Editing a minibinder against MxaD

The target is the MxaD protein from Gammaproteobacteria.

Target sequence: MKVIKNLRYNIKHKIKICSSLILALTLLGCNSMPSATEKLSVERTLVIHAAANEVWAFTGGWTGIDNLAPTVITSILSNGNEIGSFRKVNLKGGGIVEETMVDKSETSYSYIITKSPLPLSNYTSTISVKDLGNGSSEFSWKSNFRADGVSDAEAIKVIAGLYEGSLEVLKKRYSYTNKK

Starting binder sequence: SRRERRRRLLREAPEDRLRLIESIVDEERRRLDDDDDDDDDDDADRADRGWIIESAEDYERRLRAARRNPGGNRREIRVLERALVSAAEALLRL

Predicted complex (target, then binder):
Amino acid sequence: MKVIKNLRYNIKHKIKICSSLILALTLLGCNSMPSATEKLSVERTLVIHAAANEVWAFTGGWTGIDNLAPTVITSILSNGNEIGSFRKVNLKGGGIVEETMVDKSETSYSYIITKSPLPLSNYTSTISVKDLGNGSSEFSWKSNFRADGVSDAEAIKVIAGLYEGSLEVLKKRYSYTNKK
Amino acid sequence: SRRERRRRLLREAPEDRLRLIESIVDEERRRLDDDDDDDDDDDADRADRGWIIESAEDYERRLRAARRNPGGNRREIRVLERALVSAAEALLRL
């Protein structure tokens, strides 16, 4: 009886030490655990047989982003067209996305989402048009973000679907590039 | 004096600028609430002011929350501060 009690005590003591060590290693392991919300990237591009300034006039309006997503966006409000300006993008079905412009050039702007029903966070994006010469240009819509409440694949699908839909709009508008 | 406040907005130190912005937004909220009975006003201009005021008030709340952890929220703080300057400038132009 006494030998068994001493063995149980020693086992309890060693289990306590191992539990504390395992907890400490588990906390260190949590720091090394891959994030389920790893940084994701989506980019879609289209070569358009039209001048960059003409393509930018259609694609580059801060209050004209519904040109790129006419079946998704119902209305847009904005307080300006400068770095720091923000827009409220009303979606079909009642969702609202709020975005702030953080960078701008003659044929590009960058923005971040500050409020959104979309299943993502830390979204930063750039819309741009690059002159390729010979009357051609390249439209680009790219972003970085993290999944929020959904898988990485599902978050990517949401954003890629938006961009791919926009490329279809541009293909129809410009009869997409005749250059091959 | 809207002109004087706009000039101050562009030149003030960051801490004084935020207090000025909050004052502008509070005054514009009060003016909007006083004007809600006047159907002769331009409804588009009133709607633009209302939306900008509401957004600025929300951004003020979110900025205060983000500043409770400034090291972890530096990007959000910077963006909200830019948006608030933009909101105040727009309100002073209207």

All structures here are computed, and the effects on binding are estimates drawn from them, with no experimental test.

Design 1. The Y59->N variant is predicted to bind the target far worse than the starting design. Binder Y59, in helix 3, packs against target F86 and hydrogen bonds to target E98. With asparagine there, the binder has no reliable modeled placement. The short amide likely cannot replace the ring's surface or reach.

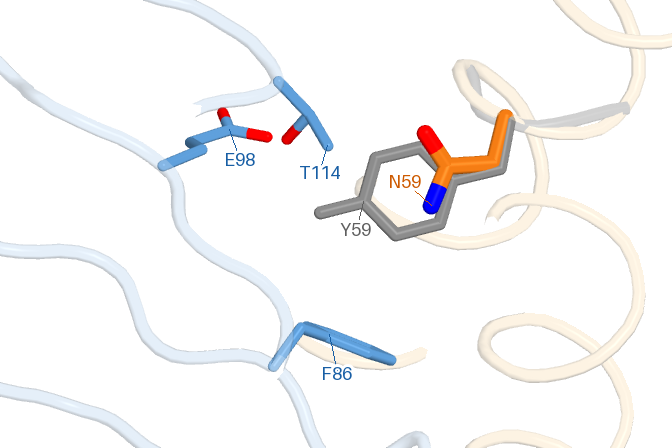
Y59->N laid onto the earlier pose near target F86, E98 and T114, with the old side chain gray, the new one orange and target residues blue. In every panel, a dashed line is a polar contact in that particular model; the text follows the consensus of the predictions, so the two can differ.

Design 2. Predicted affinity for the R93->S variant goes down sharply. Binder R93, in helix 4, only grazes target N79, yet the serine variant finds no dependable pose. So light a contact does not explain the loss.

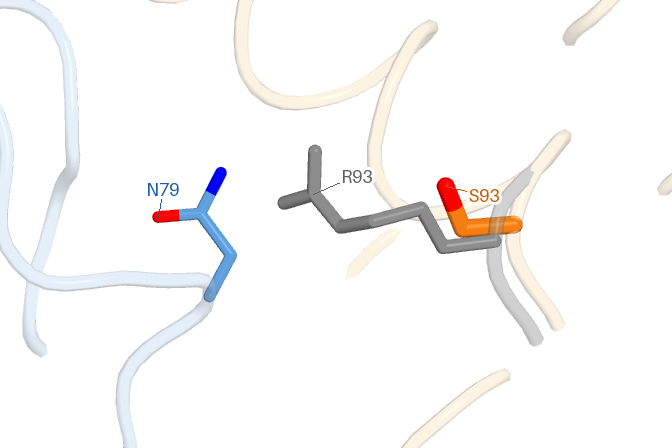
R93->S beside target N79.

Design 3. Against the target, the D58->K form is predicted to perform far worse than the working design, which is still the starting sequence. Binder D58, in helix 3, sits near the like-charged target E98. Reversing the charge might be expected to relieve repulsion, but the binder's placement becomes uncertain, and the contacts do not say why.

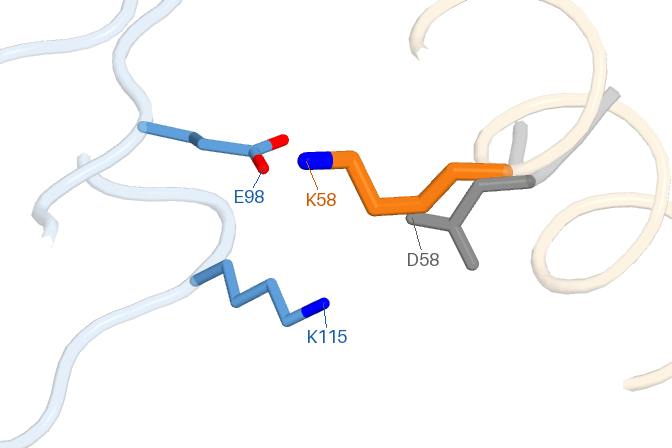
D58->K laid onto the earlier pose near target E98 and K115.

Design 4. The S55->T variant is predicted to bind better. Serine and threonine at this helix 3 position both pack against target F86, and binder Y59 now gains a hydrogen bond to target T114. The added methyl group may fit the phenyl ring more snugly while keeping the side chain small and neutral. T55 enters the working design.

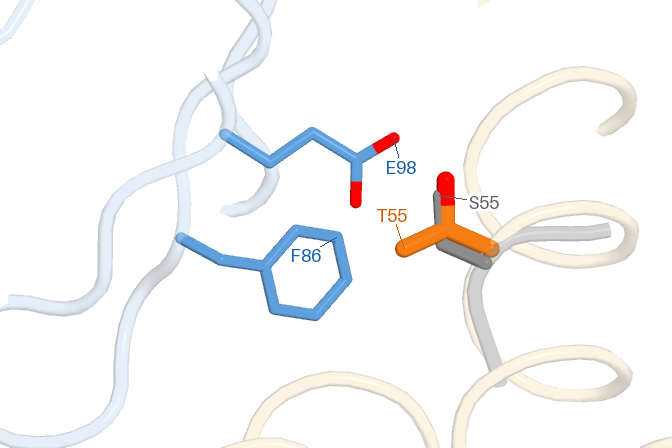
S55->T with target F86 and E98.

Design 5. Predicted affinity for the I52->L/D58->G variant falls steeply. In the working design, binder I52 rests against target N79 and binder D58 lies near target E98; the variant has no trustworthy pose. Leucine changes the packing shape and glycine can loosen helix 3, but their effects cannot be separated here.

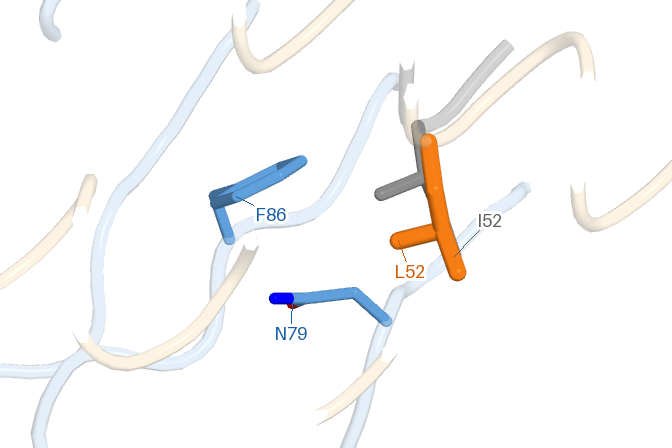
I52->L laid onto the earlier pose near target N79 and F86.

Design 6. The R82->P form is expected to perform worse than the working design. Binder R82, in helix 4, lightly touches target I83, G84 and V102, while proline brushes only G84. Those contacts are marginal, so the likelier cost is to the helix, since proline lacks the backbone NH needed for helical hydrogen bonding.

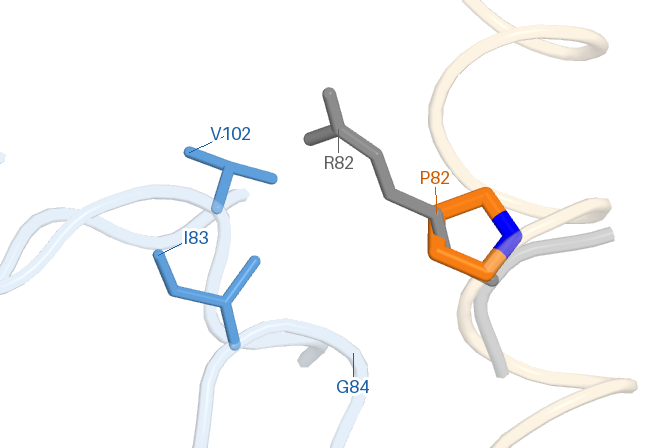
R82->P with target I83, G84 and V102.

Design 7. The S86->A/A90->L variant is expected to bind much worse. Binder S86, in helix 4, hydrogen bonds to target N79 through both backbone and side chain, and packs against target G84. Binder A90, a turn along, just reaches N79. The variant does not settle into a clear pose. Losing the hydroxyl, crowding N79 with leucine, or both could be responsible.

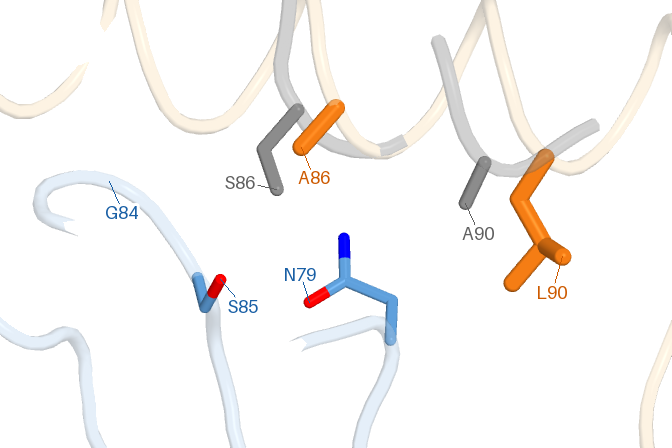
S86->A/A90->L with target N79, G84 and S85.

Design 8. Predicted affinity for the R82->K variant stays about the same, and the working design keeps arginine. Lysine gives up the faint contacts with target I83 and V102 and only grazes G84. Proline loses the same contacts and fares worse, which supports a backbone explanation for design 6.

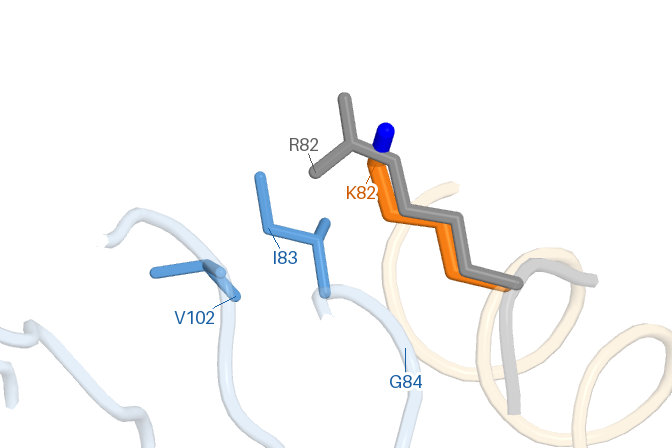
R82->K with target I83, G84 and V102.

Design 9. Against the target, the T55->E form is modeled as far worse than the working design. Glutamate still packs against target F86 but brings a negative charge near target E98. Binder Y59 loses its hydrogen bonds to target E98 and T114. Binder D58 is no longer close to E98, and binder R93 gains a hydrogen bond to the target N79 backbone, but these changes evidently do not compensate. Repulsion and extra length plausibly disturb a spot suited to a small, neutral residue.

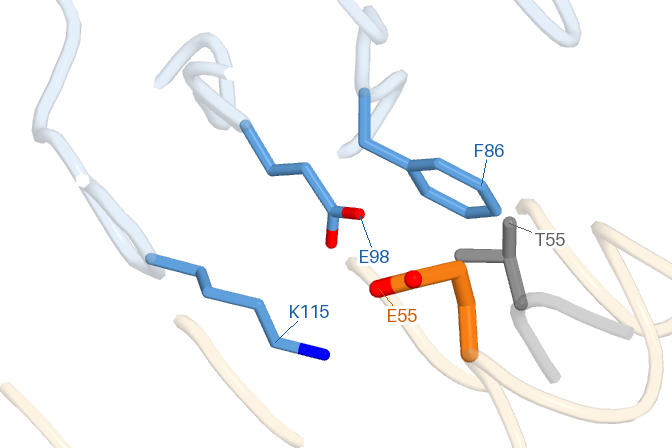
T55->E with target F86, E98 and K115.

Design 10. The R82->Y variant is predicted to bind about as well as the working design, and the edit is not kept. Tyrosine packs against target I83, replacing arginine's light touches on I83, G84 and V102. With arginine, lysine and tyrosine faring alike, neither positive charge nor closer packing appears to matter much here.

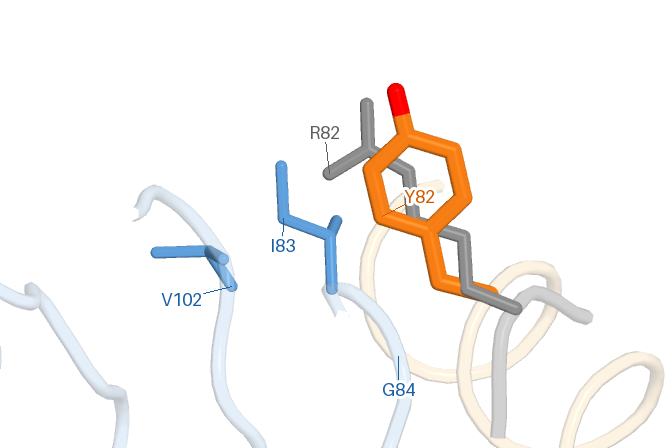
R82->Y with target I83, G84 and V102.

Design 11. Predicted affinity for the A90->S variant goes up. Where alanine only skims target N79, serine hydrogen bonds to both its backbone and its side chain. Elsewhere, binder R75 gains packing against target N122. A hydroxyl seems well matched to this polar loop residue, adding bonds with little bulk. S90 joins T55 in the working design.

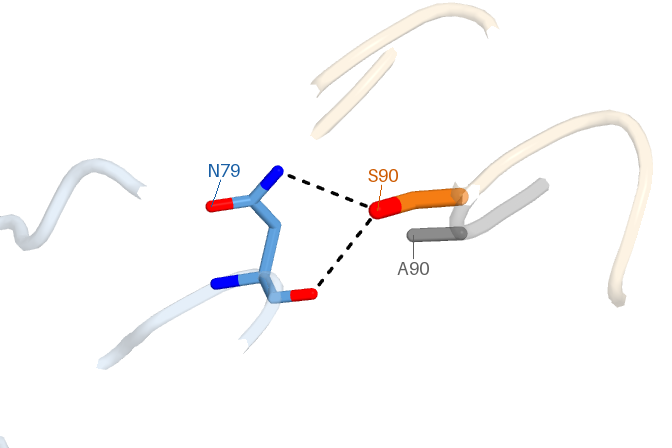
A90->S beside target N79.

Design 12. The V79->I form is predicted to outperform the working design. Binder V79, in helix 4, packs against target T100 and I112, whereas isoleucine packs against V102 and I112. Its extra carbon probably suits this hydrophobic patch on the target's strands. Helix 3 adjusts too: binder W51 trades contact with target N79 for R87, binder I52 gains target F86, and binder Y59 exchanges its hydrogen bond to target E98 for one to T100. Binder D58 also ends up clear of E98. The benefit may be spread across these changes, and I79 is carried forward.

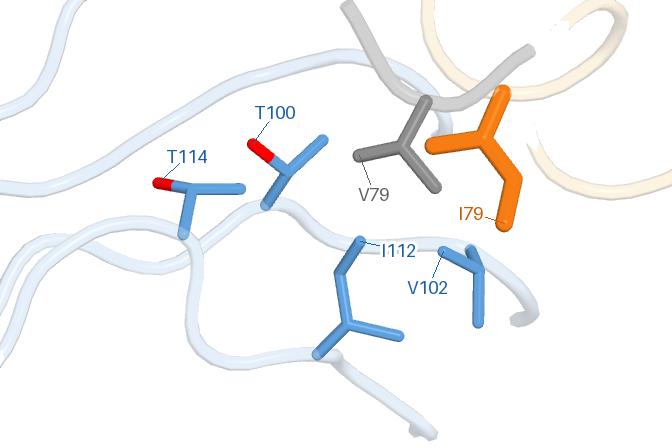
V79->I with target T100, V102, I112 and T114.

Design 13. The Y59->W variant is expected to bind far worse. Binder Y59 at this stage hydrogen bonds to target T100 and T114 and packs against T114. Tryptophan loses these contacts and lies against target F86 instead. Given the asparagine result, the site seems selective for size and shape, with the indole perhaps too broad to sit beside the threonines.

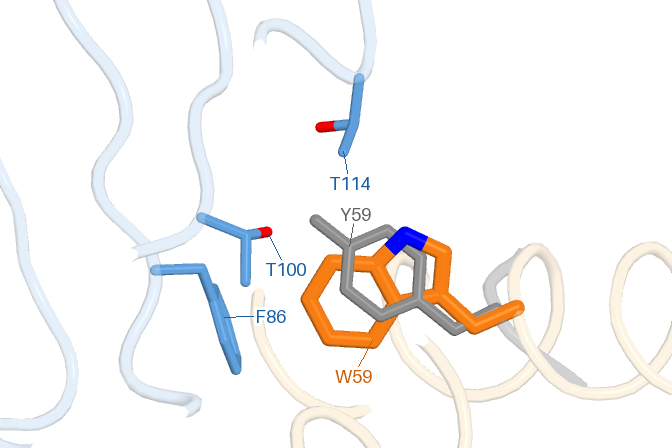
Y59->W with target F86, T100 and T114.

Design 14. Predicted affinity for the R82->Y/S90->R variant drops heavily. In the working design, binder R82 now packs against target I83, and binder S90 hydrogen bonds to target N79. The variant has no convincing pose. R82->Y alone is neutral in design 10, though on an earlier background, so suspicion falls on S90->R, which puts a long, charged side chain where a small hydroxyl fits.

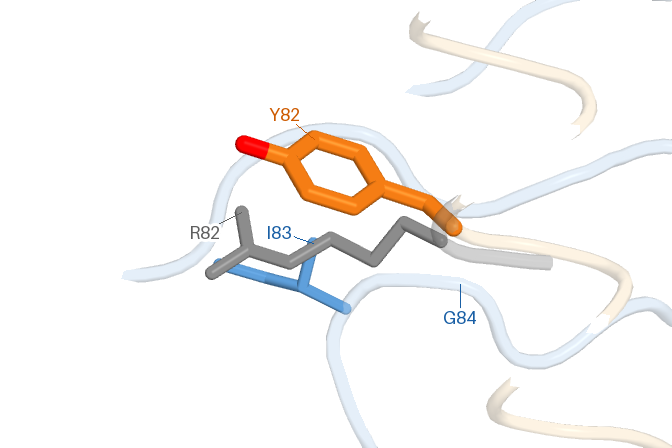
R82->Y with target I83 and G84.

Design 15. The L20->V form is expected to perform on a par with the working design, which keeps leucine. Binder position 20 lies in helix 2 and makes no consistent contact with the target as either residue, which fits the neutral outcome.

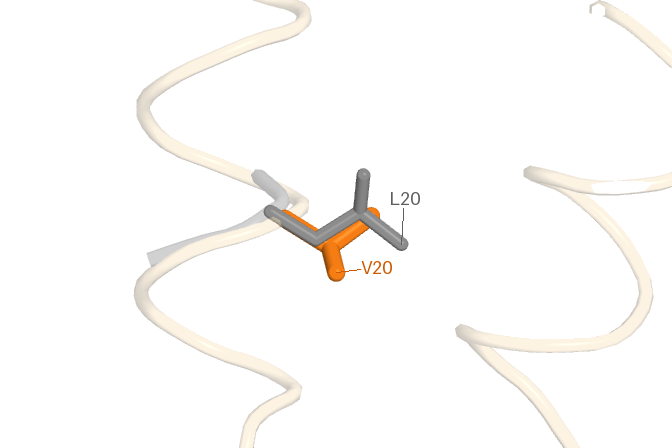
L20->V, with no target residue close enough to be drawn.

Design 16. The D48->L/Y59->F variant is predicted to bind better. Binder D48, in helix 3, packs against target L77, while leucine only brushes target S78. Phenylalanine at binder position 59 gives up the hydrogen bonds to target T100 and T114 but packs against both F86 and T114. Binder W51 gains a hydrogen bond to target E98. The tyrosine hydroxyl is apparently dispensable in this setting, suggesting that the ring's fit matters more. Neither edit is tried alone, so neither can take the credit, and both are kept.

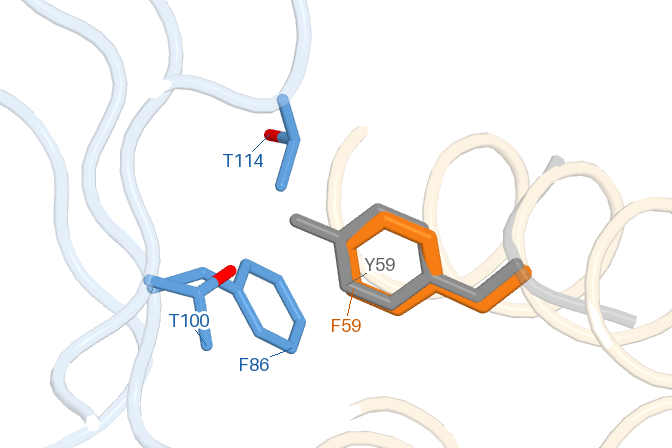
Y59->F with target F86, T100 and T114.

Design 16 is the best overall, carrying D48->L/S55->T/Y59->F/V79->I/A90->S. Its modeled interface is confident, and it is predicted to bind far better than the starting design.

Final binder sequence: SRRERRRRLLREAPEDRLRLIESIVDEERRRLDDDDDDDDDDDADRALRGWIIETAEDFERRLRAARRNPGGNRREIRILERALVSAAESLLRL

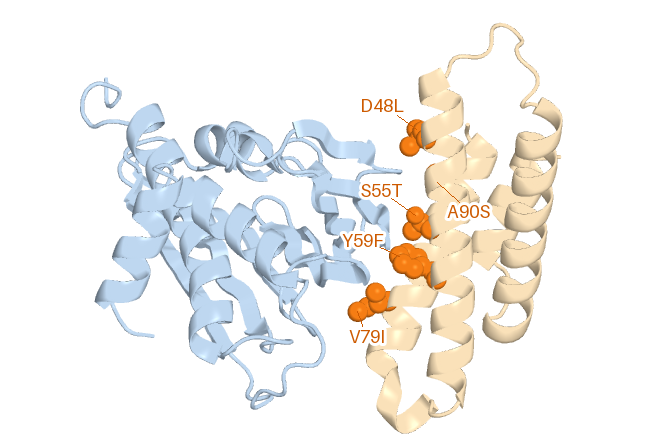
The final complex, with the target pale blue, the binder pale orange and side chains that differ from the start shown as orange spheres.

The predictions favor a binder that surrounds target F86 with close-fitting, uncharged side chains, here W51, I52, T55 and F59 from helix 3 and A87 from helix 4. Position 55 does best with threonine, and position 59 with a single aromatic ring. Binder W51 also spans target L77, S78, R87 and K88 and hydrogen bonds to E98, while binder R62 bonds to the target T114 backbone, although neither is varied. On helix 4, the models favor isoleucine at 79 against target V102 and I112, and small hydroxyl side chains at 86 and 90 to hydrogen bond with target N79. Position 82 is permissive apart from proline.

The predictions argue against glutamate at binder position 55, near target E98, and against asparagine or tryptophan at 59. Bulky residues at 90 also look unfavorable, though that evidence comes only from paired edits. Binder D58 and R93 are safest left alone, since replacing them is predicted to be costly for reasons their contacts do not reveal.